# Nanobody variants against a Fusobacterium GNAT-family acetyltransferase

A phenylalanine on a β-strand was the only aromatic residue in the site examined on this GNAT-family acetyltransferase from Fusobacterium. Around it lay aliphatic, polar and charged side chains, many of them acidic and carried on loops.

Target sequence: MDIKLRKMEERDIPTIYQYIHKKYVKKYYEKEEEKQWQAHRNWYCFVLNSNSYFFYIIEREQEFIGTVRYELEEEKAIVSIYIREEYRNQGYAKLALLESISCLLKEVEVEGIFAHILQENECSQQVFLHCGFQKYKKEVYWKEIKVREDRNG

Starting nanobody (VHH) sequence: QVQLQESGGGLVQAGGSLRLSCTTSGFTSSIKTLSWFRQAPGEEREFVGAITTFSGRTYYADSVKGRFTISRDNAKNTFYLQMNSLKTEDTAVYYCAAARYAFRNPGSLSSYDYWGQGTQVTVSS

The predicted pose of the binder on its target:
Amino acid sequence: MDIKLRKMEERDIPTIYQYIHKKYVKKYYEKEEEKQWQAHRNWYCFVLNSNSYFFYIIEREQEFIGTVRYELEEEKAIVSIYIREEYRNQGYAKLALLESISCLLKEVEVEGIFAHILQENECSQQVFLHCGFQKYKKEVYWKEIKVREDRNG
Amino acid sequence: QVQLQESGGGLVQAGGSLRLSCTTSGFTSSIKTLSWFRQAPGEEREFVGAITTFSGRTYYADSVKGRFTISRDNAKNTFYLQMNSLKTEDTAVYYCAAARYAFRNPGSLSSYDYWGQGTQVTVSS
Repeated sequence: MDIKLRKMEERDIPTIYQYIHKKYVKKYYEKEEEKQWQAHRNWYCFVLNSNSYFFYIIEREQEFIGTVRYELEEEKAIVSIYIREEYRNQGYAKLALLESISCLLKEVEVEGIFAHILQENECSQQVFLHCGFQKYKKEVYWKEIKVREDRNG
Repeated sequence: QVQLQESGGGLVQAGGSLRLSCTTSGFTSSIKTLSWFRQAPGEEREFVGAITTFSGRTYYADSVKGRFTISRDNAKNTFYLQMNSLKTEDTAVYYCAAARYAFRNPGSLSSYDYWGQGTQVTVSS
């Protein structure tokens, strides 16, 4: 209820590394901490300079609580959401997802949004269903975005 | 690879009309926005208008609204800029441009992946 979304900035890269590294990056960067940090930083710098990505920071009273990422793919977007463990199951994910869709649609036209959600992640599945996504197939959810033609200048 | 070719530029008197064409070729299915920009001598390239290929939504700079119209002919891979009620300040090199995504702020130069070579439009008093 009291969250803000803002576009990711370069200054957020260390914070994202701190929280997400323990979950995702560990699978890909287990050998050397300095190389893992440099690969992480290089990837997010690439994302920040790409017109194919929209990356939002979720804040509560200026505290980082998570992220929402959109990757553009032709007329579609793929969404990924991360919420810090201590903020889960409190409605933040649903609120952030709905607000981020509004933010995305102010920037770009898409036919719809895909989410890849593991079969065992029932909580995430319910969040997406409550945000108007539908199960498309195993581990894939889809939200159609209706676009009206506008012929006046 | 996408290629853009402008045509239809020339000399016209103030108050007159001119239609520019931009023909697209190559991997054209990747194009989601087509736009016109213009550049007068010594000035920055400025947005004129755009059309999205997905929805057909059009966008116009305030300076040309009501005078310029963008349209497409998908069968010919061509889009047009119809310029009416031309003014001397419309004198510029006009460029067409294409983007891979249908951005809602089509006036940003960094949104466009492909550019034409330009065609000169000169409006005399």

All structures and binding effects described here were computed, and none was measured experimentally. Each design was made from, and compared with, the best sequence up to that point, termed the current lead.

## R57A+Y59R

The first design altered R57 and Y59 in the nanobody's CDR2. Their contacts were unknown, because the starting sequence could not be placed reliably on the target. Predicted binding was essentially unchanged, and the start remained the current lead. Shifting the arginine along the chain left the placement uncertain.

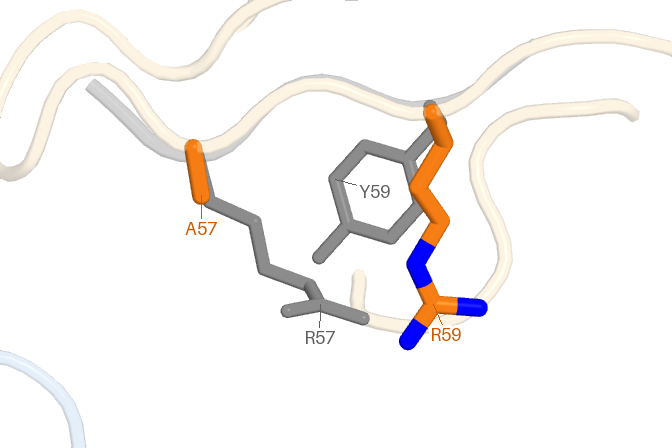
R57A+Y59R with the old binder laid onto the new pose, old side chains gray and new ones orange; target residues, blue in close-ups, are too distant to be drawn here. In every panel, a dashed line is a polar contact in that particular model; the text follows the consensus of the predictions, so the two can differ.

## Y101R+A102V

In CDR3, Y101 became arginine and A102 became valine, neither having a known partner. The design ranked worse and was set aside. It had no dependable binding geometry that could explain the decline.

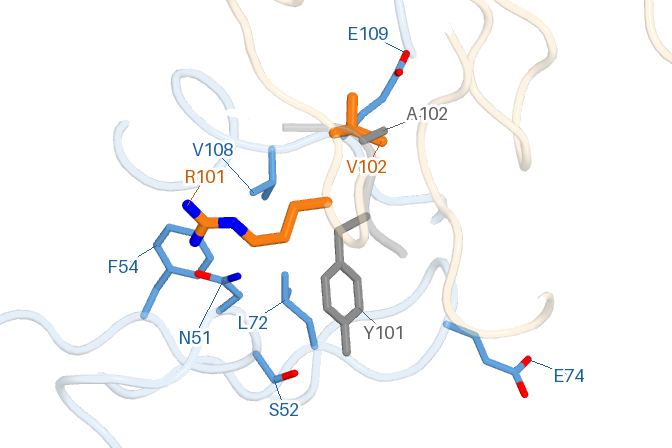
Y101R+A102V near target N51, S52, F54, L72, E74, V108 and E109.

## R100S+Y101R

Arginine at nanobody position 101 was next paired with serine in place of R100, whose contacts were also undefined. Predicted binding was reduced. Loss of the tyrosine was common to this design and the previous one, making it a possible cause, although neither isolated it.

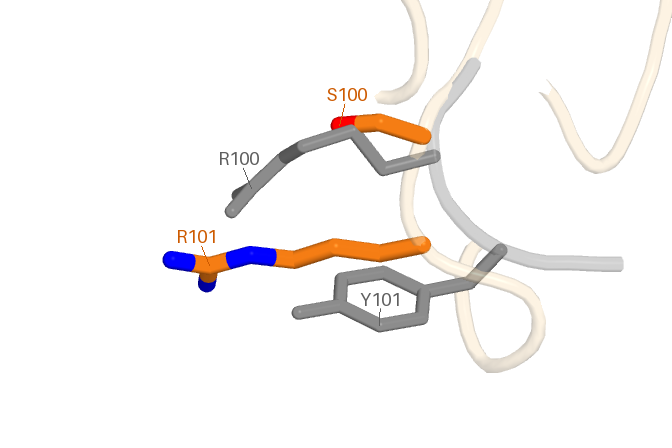
R100S+Y101R with the old binder laid onto the new pose and no target residue near enough to draw.

## S55N+A102G

This design replaced S55 in CDR2 with asparagine and removed the methyl group of A102 in CDR3, again with no established contacts. It ranked below the current lead. Glycine may have loosened the loop, but no trustworthy structure supported that reading.

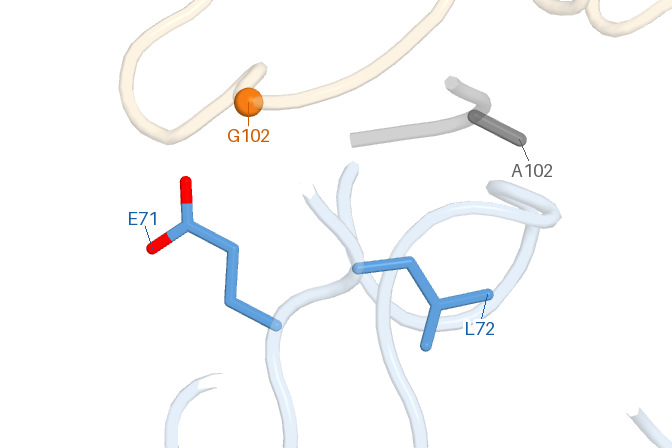
A102G beside target E71 and L72, with the old binder laid onto the new pose.

## F103Y+R104M

Nanobody F103 gained a hydroxyl and R104 gave way to uncharged methionine, the partners of both being unknown. The pair was predicted to destabilize the complex and was not retained. The orientation stayed unresolved, as did the cause.

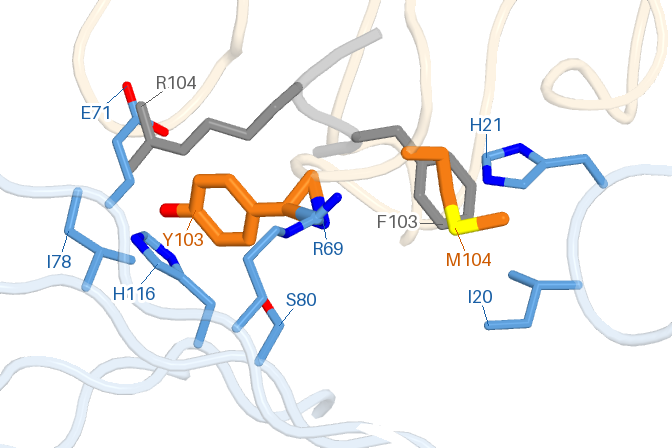
F103Y+R104M with the old binder laid onto the new pose, near target residues including I20, H21, R69 and E71.

## T52R+F54H

In CDR2, T52 became arginine and the nanobody's own F54 became histidine; neither old residue had assignable contacts. Predicted binding improved greatly, and this design became the current lead.

The nanobody now adopted a well-defined position. Its R52 formed a salt bridge with target E109, while H54 only grazed target E111. A positive charge facing this acidic loop plausibly helped to orient the binder, although the two changes were not tested separately.

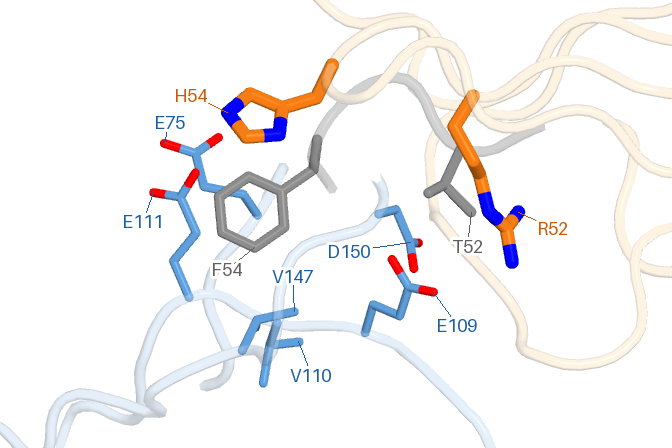
T52R+F54H with target E75, E109, V110, E111, V147 and D150.

## Y101P+S110T

Proline replaced nanobody Y101, which lay against target N51, S52 and L72 and hydrogen-bonded to S52. Threonine replaced S110, which brushed target N51. The design ranked far worse and lost its defined placement. Proline lacks both the aromatic ring and the hydroxyl, and it constrains the backbone, so it seemed the likelier cause.

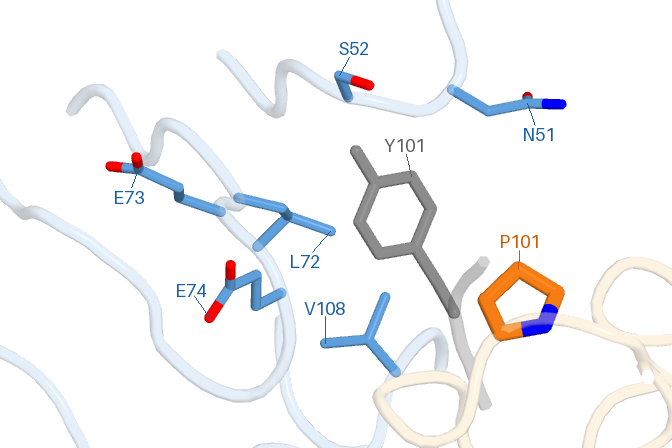
Y101P among target N51, S52, L72, E73, E74 and V108.

## R104D

Aspartate was substituted for nanobody R104. The arginine ran along target K106 through E109, with a hydrogen bond to the L105 backbone, a main-chain hydrogen bond with E107 and a salt bridge to E109. The variant was expected to be a much weaker binder.

No reliable complex emerged. Aspartate was probably too short to cover this stretch, and its negative charge would be repelled by the target's glutamates.

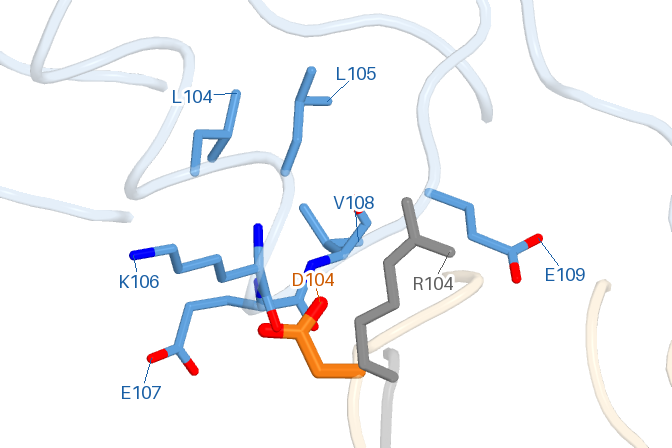
R104D laid onto the earlier design's pose, alongside target L104 through E109.

## R52H+F103V

Nanobody R52, the salt-bridge partner of target E109, became histidine. F103, which nestled against target N51, F54, L72 and V108, became valine. Predicted binding fell sharply, and the docking became uncertain. Histidine is mostly neutral and valine would fill less of the hydrophobic patch, so either change could have been responsible.

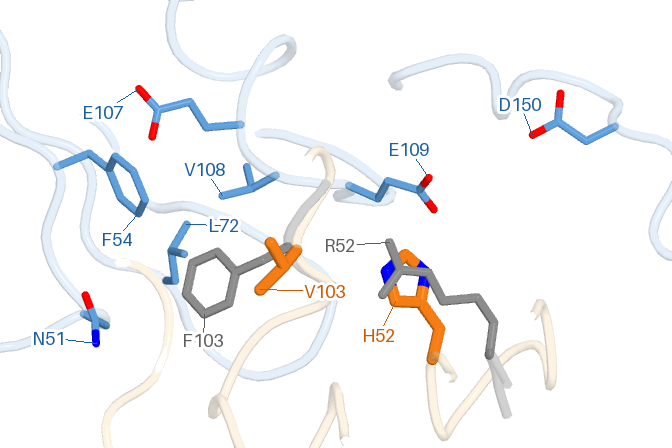
R52H+F103V with target N51, F54, L72, E107, V108, E109 and D150.

## R57D+Y101V

This design reversed the charge of nanobody R57, which rested on target D150 and formed a salt bridge with it. It also put valine where Y101 had met target N51, S52 and L72. The changes were predicted to destabilize the complex severely. New contacts could not be assigned, but repulsion between aspartates and loss of the tyrosine's packing were both plausible costs.

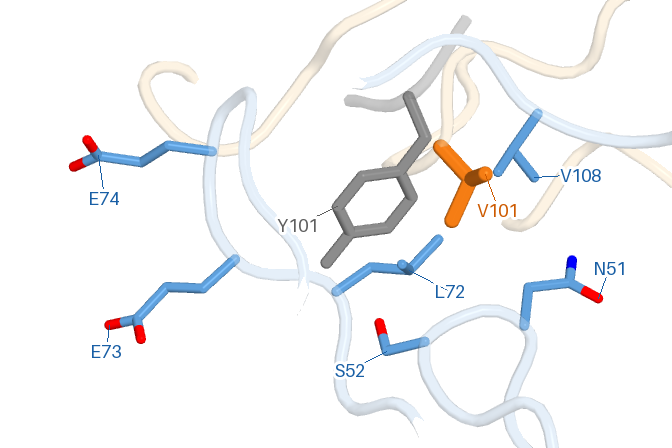
Y101V beside target N51, S52, L72, E73, E74 and V108.

## F103Y+D113N

Tyrosine replaced nanobody F103 at the hydrophobic patch, and asparagine replaced D113, which hydrogen-bonded to target N51. Although both changes were conservative, the design ranked far worse and had no settled orientation. A hydroxyl may have been costly to bury, or the amide may have been a poorer hydrogen-bond acceptor.

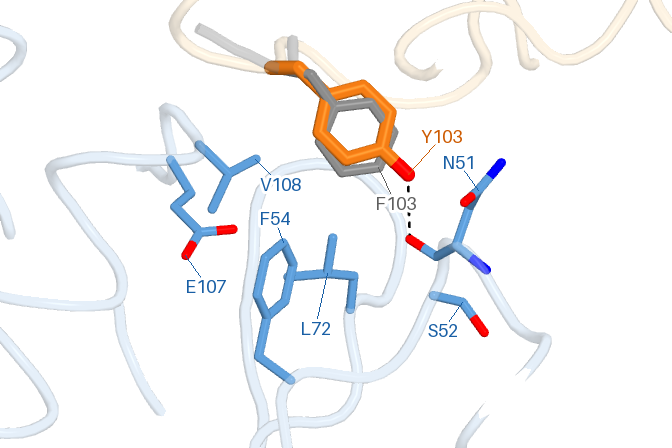
F103Y with target N51, S52, F54, L72, E107 and V108.

## K32Y+Y101G

K32 in CDR1, which contacted target E74 and formed a salt bridge with E75, became tyrosine. Glycine replaced nanobody Y101, removing the ring that lay on target N51, S52 and L72. Predicted binding was greatly reduced, with no credible placement. The loss of a charge pair, of aromatic packing, or of both could account for this.

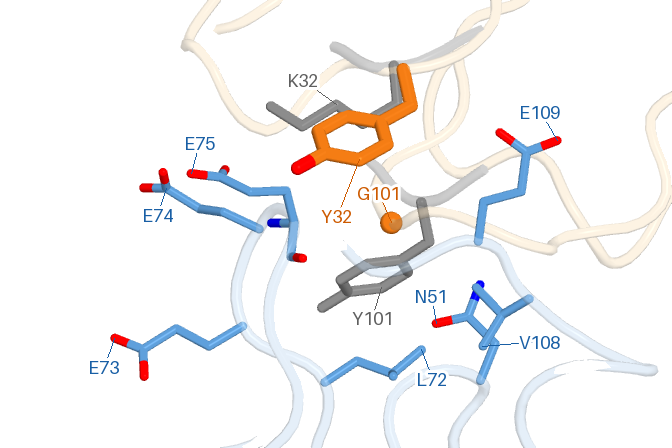
K32Y+Y101G laid onto the earlier design's pose, near target residues including N51, L72, E74 and E75.

## S55R

Arginine was introduced at nanobody S55, which had no persistent contact with the target. The design ranked about level with the current lead and was not carried forward. R55 did form a salt bridge with target E149, but the cost of desolvating and ordering a flexible side chain may have offset it.

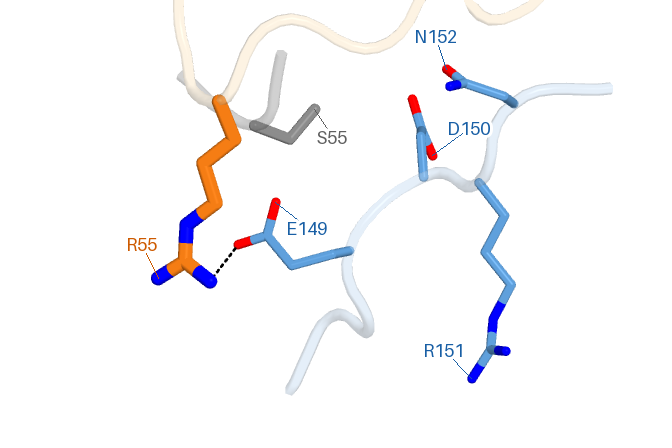
S55R beside target E149, D150, R151 and N152.

## S55H+D113M

The same unengaged serine became histidine, while methionine replaced nanobody D113, the hydrogen-bond partner of target N51. A much weaker binder was predicted, and its position was indeterminate. Methionine is a poor substitute for a carboxylate acceptor, which pointed to position 113 without excluding an effect of the histidine.

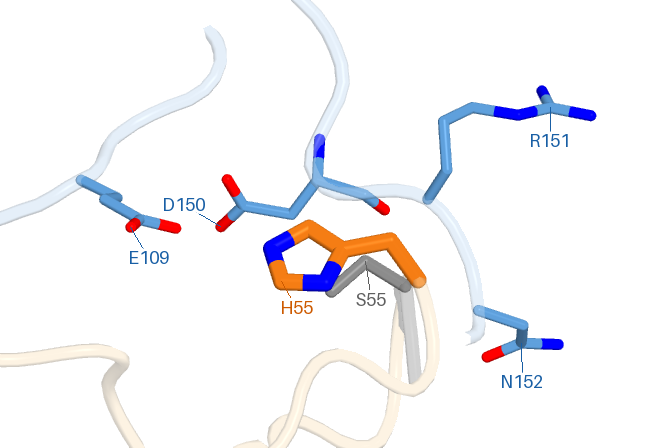
S55H laid onto the earlier design's pose, with target E109, D150, R151 and N152.

## A102Y+D113Y

Tyrosines replaced nanobody A102, which touched target E109 and shared a backbone hydrogen bond with it, and D113, which bonded to target N51. The design ranked far below the current lead and could not be positioned with certainty. Either ring might have crowded the interface, and the aspartate was again missing.

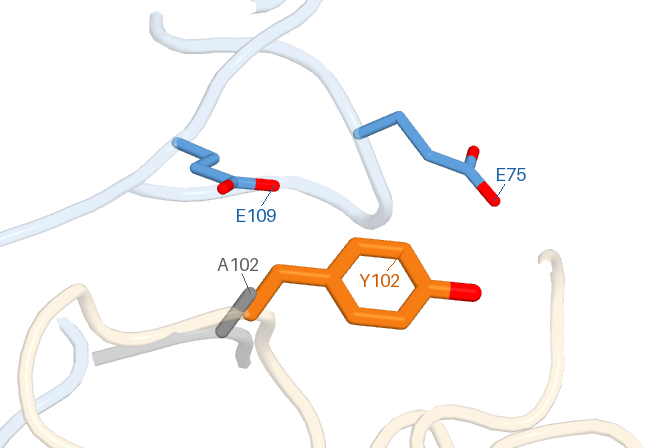
A102Y next to target E75 and E109.

## H54R+S55D

Nanobody H54, in marginal contact with target E111, became arginine, and S55, which lacked a steady partner, became aspartate. The modelled interface improved, and this design took over as the current lead.

R54 formed a salt bridge with target E111 and leaned on V147, whereas D55 found no lasting contact. The bridge from nanobody R52 to target E109 disappeared. Arginine's reach and charge probably outweighed that loss, though an indirect contribution from D55 remained possible.

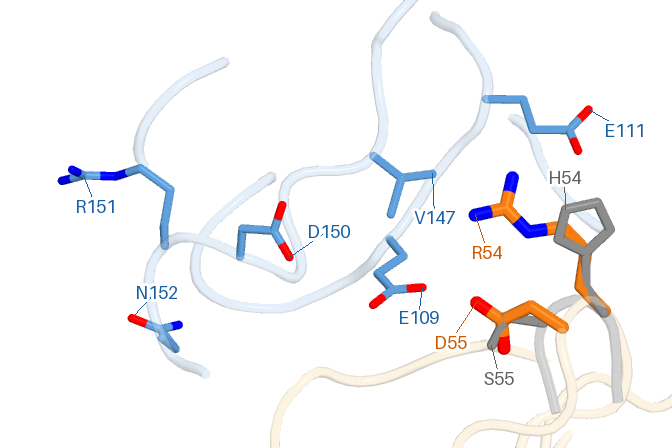
H54R+S55D with target E109, E111, V147, D150, R151 and N152.

## A102R

Arginine replaced nanobody A102, which at this stage met target E109 only through a backbone hydrogen bond. The change was predicted to stabilize the complex and was adopted into the current lead.

R102 kept that bond, packed against E109 and formed a salt bridge with it. The gain most likely came from pairing a positive side chain with a glutamate that nanobody R52 no longer engaged.

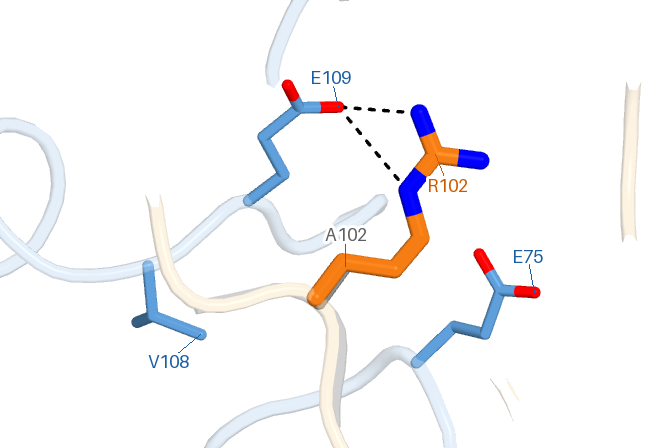
A102R beside target E75, V108 and E109.

## R100Y

Nanobody R100, which hydrogen-bonded to target N51 and S52, was changed to tyrosine. Predicted binding dropped steeply, and the change was discarded. The variant had no dependable placement; presumably a rigid phenol could not reproduce the bonds donated by a flexible arginine.

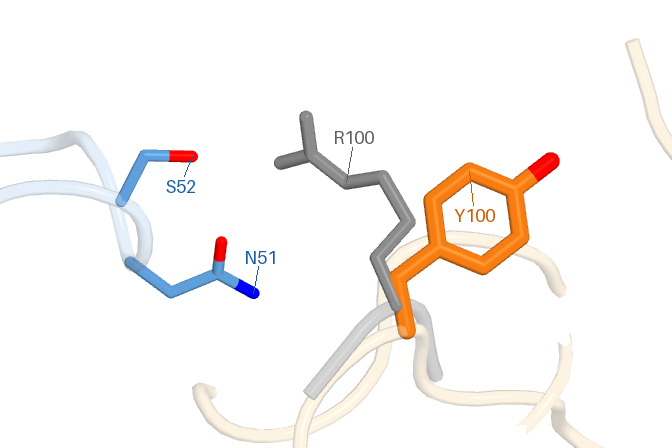
R100Y with target N51 and S52.

## The resulting interface

The best design overall was the one obtained with A102R. It differed from the start by T52R+F54R+S55D+A102R, ranked far better, and had a confidently predicted interface.

Final sequence: QVQLQESGGGLVQAGGSLRLSCTTSGFTSSIKTLSWFRQAPGEEREFVGAIRTRDGRTYYADSVKGRFTISRDNAKNTFYLQMNSLKTEDTAVYYCAAARYRFRNPGSLSSYDYWGQGTQVTVSS

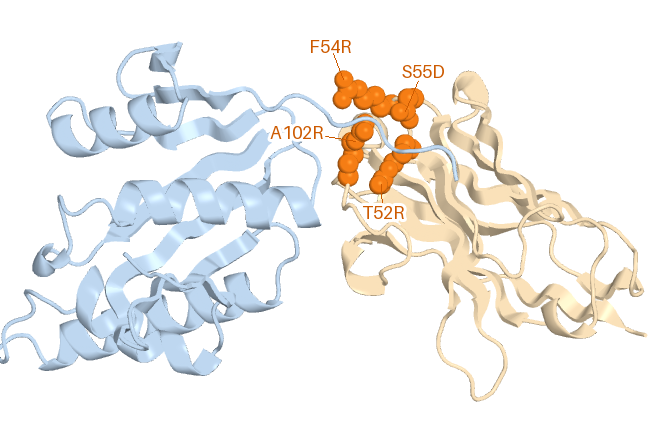
The whole final complex, with the target pale blue, the binder pale orange and side chains that differ from the start as orange spheres.

The predictions favored long, positively charged side chains opposite the target's acidic loops. In the final model, nanobody K32 paired with target E74, R54 with E75 and E111, R102 with E109, and R104 with D150. Target D150 also received hydrogen bonds from nanobody R57 and Y59. Placement mattered as well as charge, since an arginine at position 55 reached target E149 without benefit.

CDR3 carried most of the modelled interface. The favored arrangement had F103 against target F54, L72 and V108, with Y101 alongside on N51, S52 and L72. Nanobody R100, Y101, D113 and the S110 backbone hydrogen-bonded to the target's N51–S52 loop, while the main chain at positions 102 and 104 bonded to that of target E109 and E107.

The predictions argued most directly against aspartate at nanobody position 104 and tyrosine at 100, each tested alone. Every design that replaced Y101, F103 or D113 also ranked worse, although always with a second change present. On that less direct evidence, they favored keeping both aromatic rings and the aspartate intact.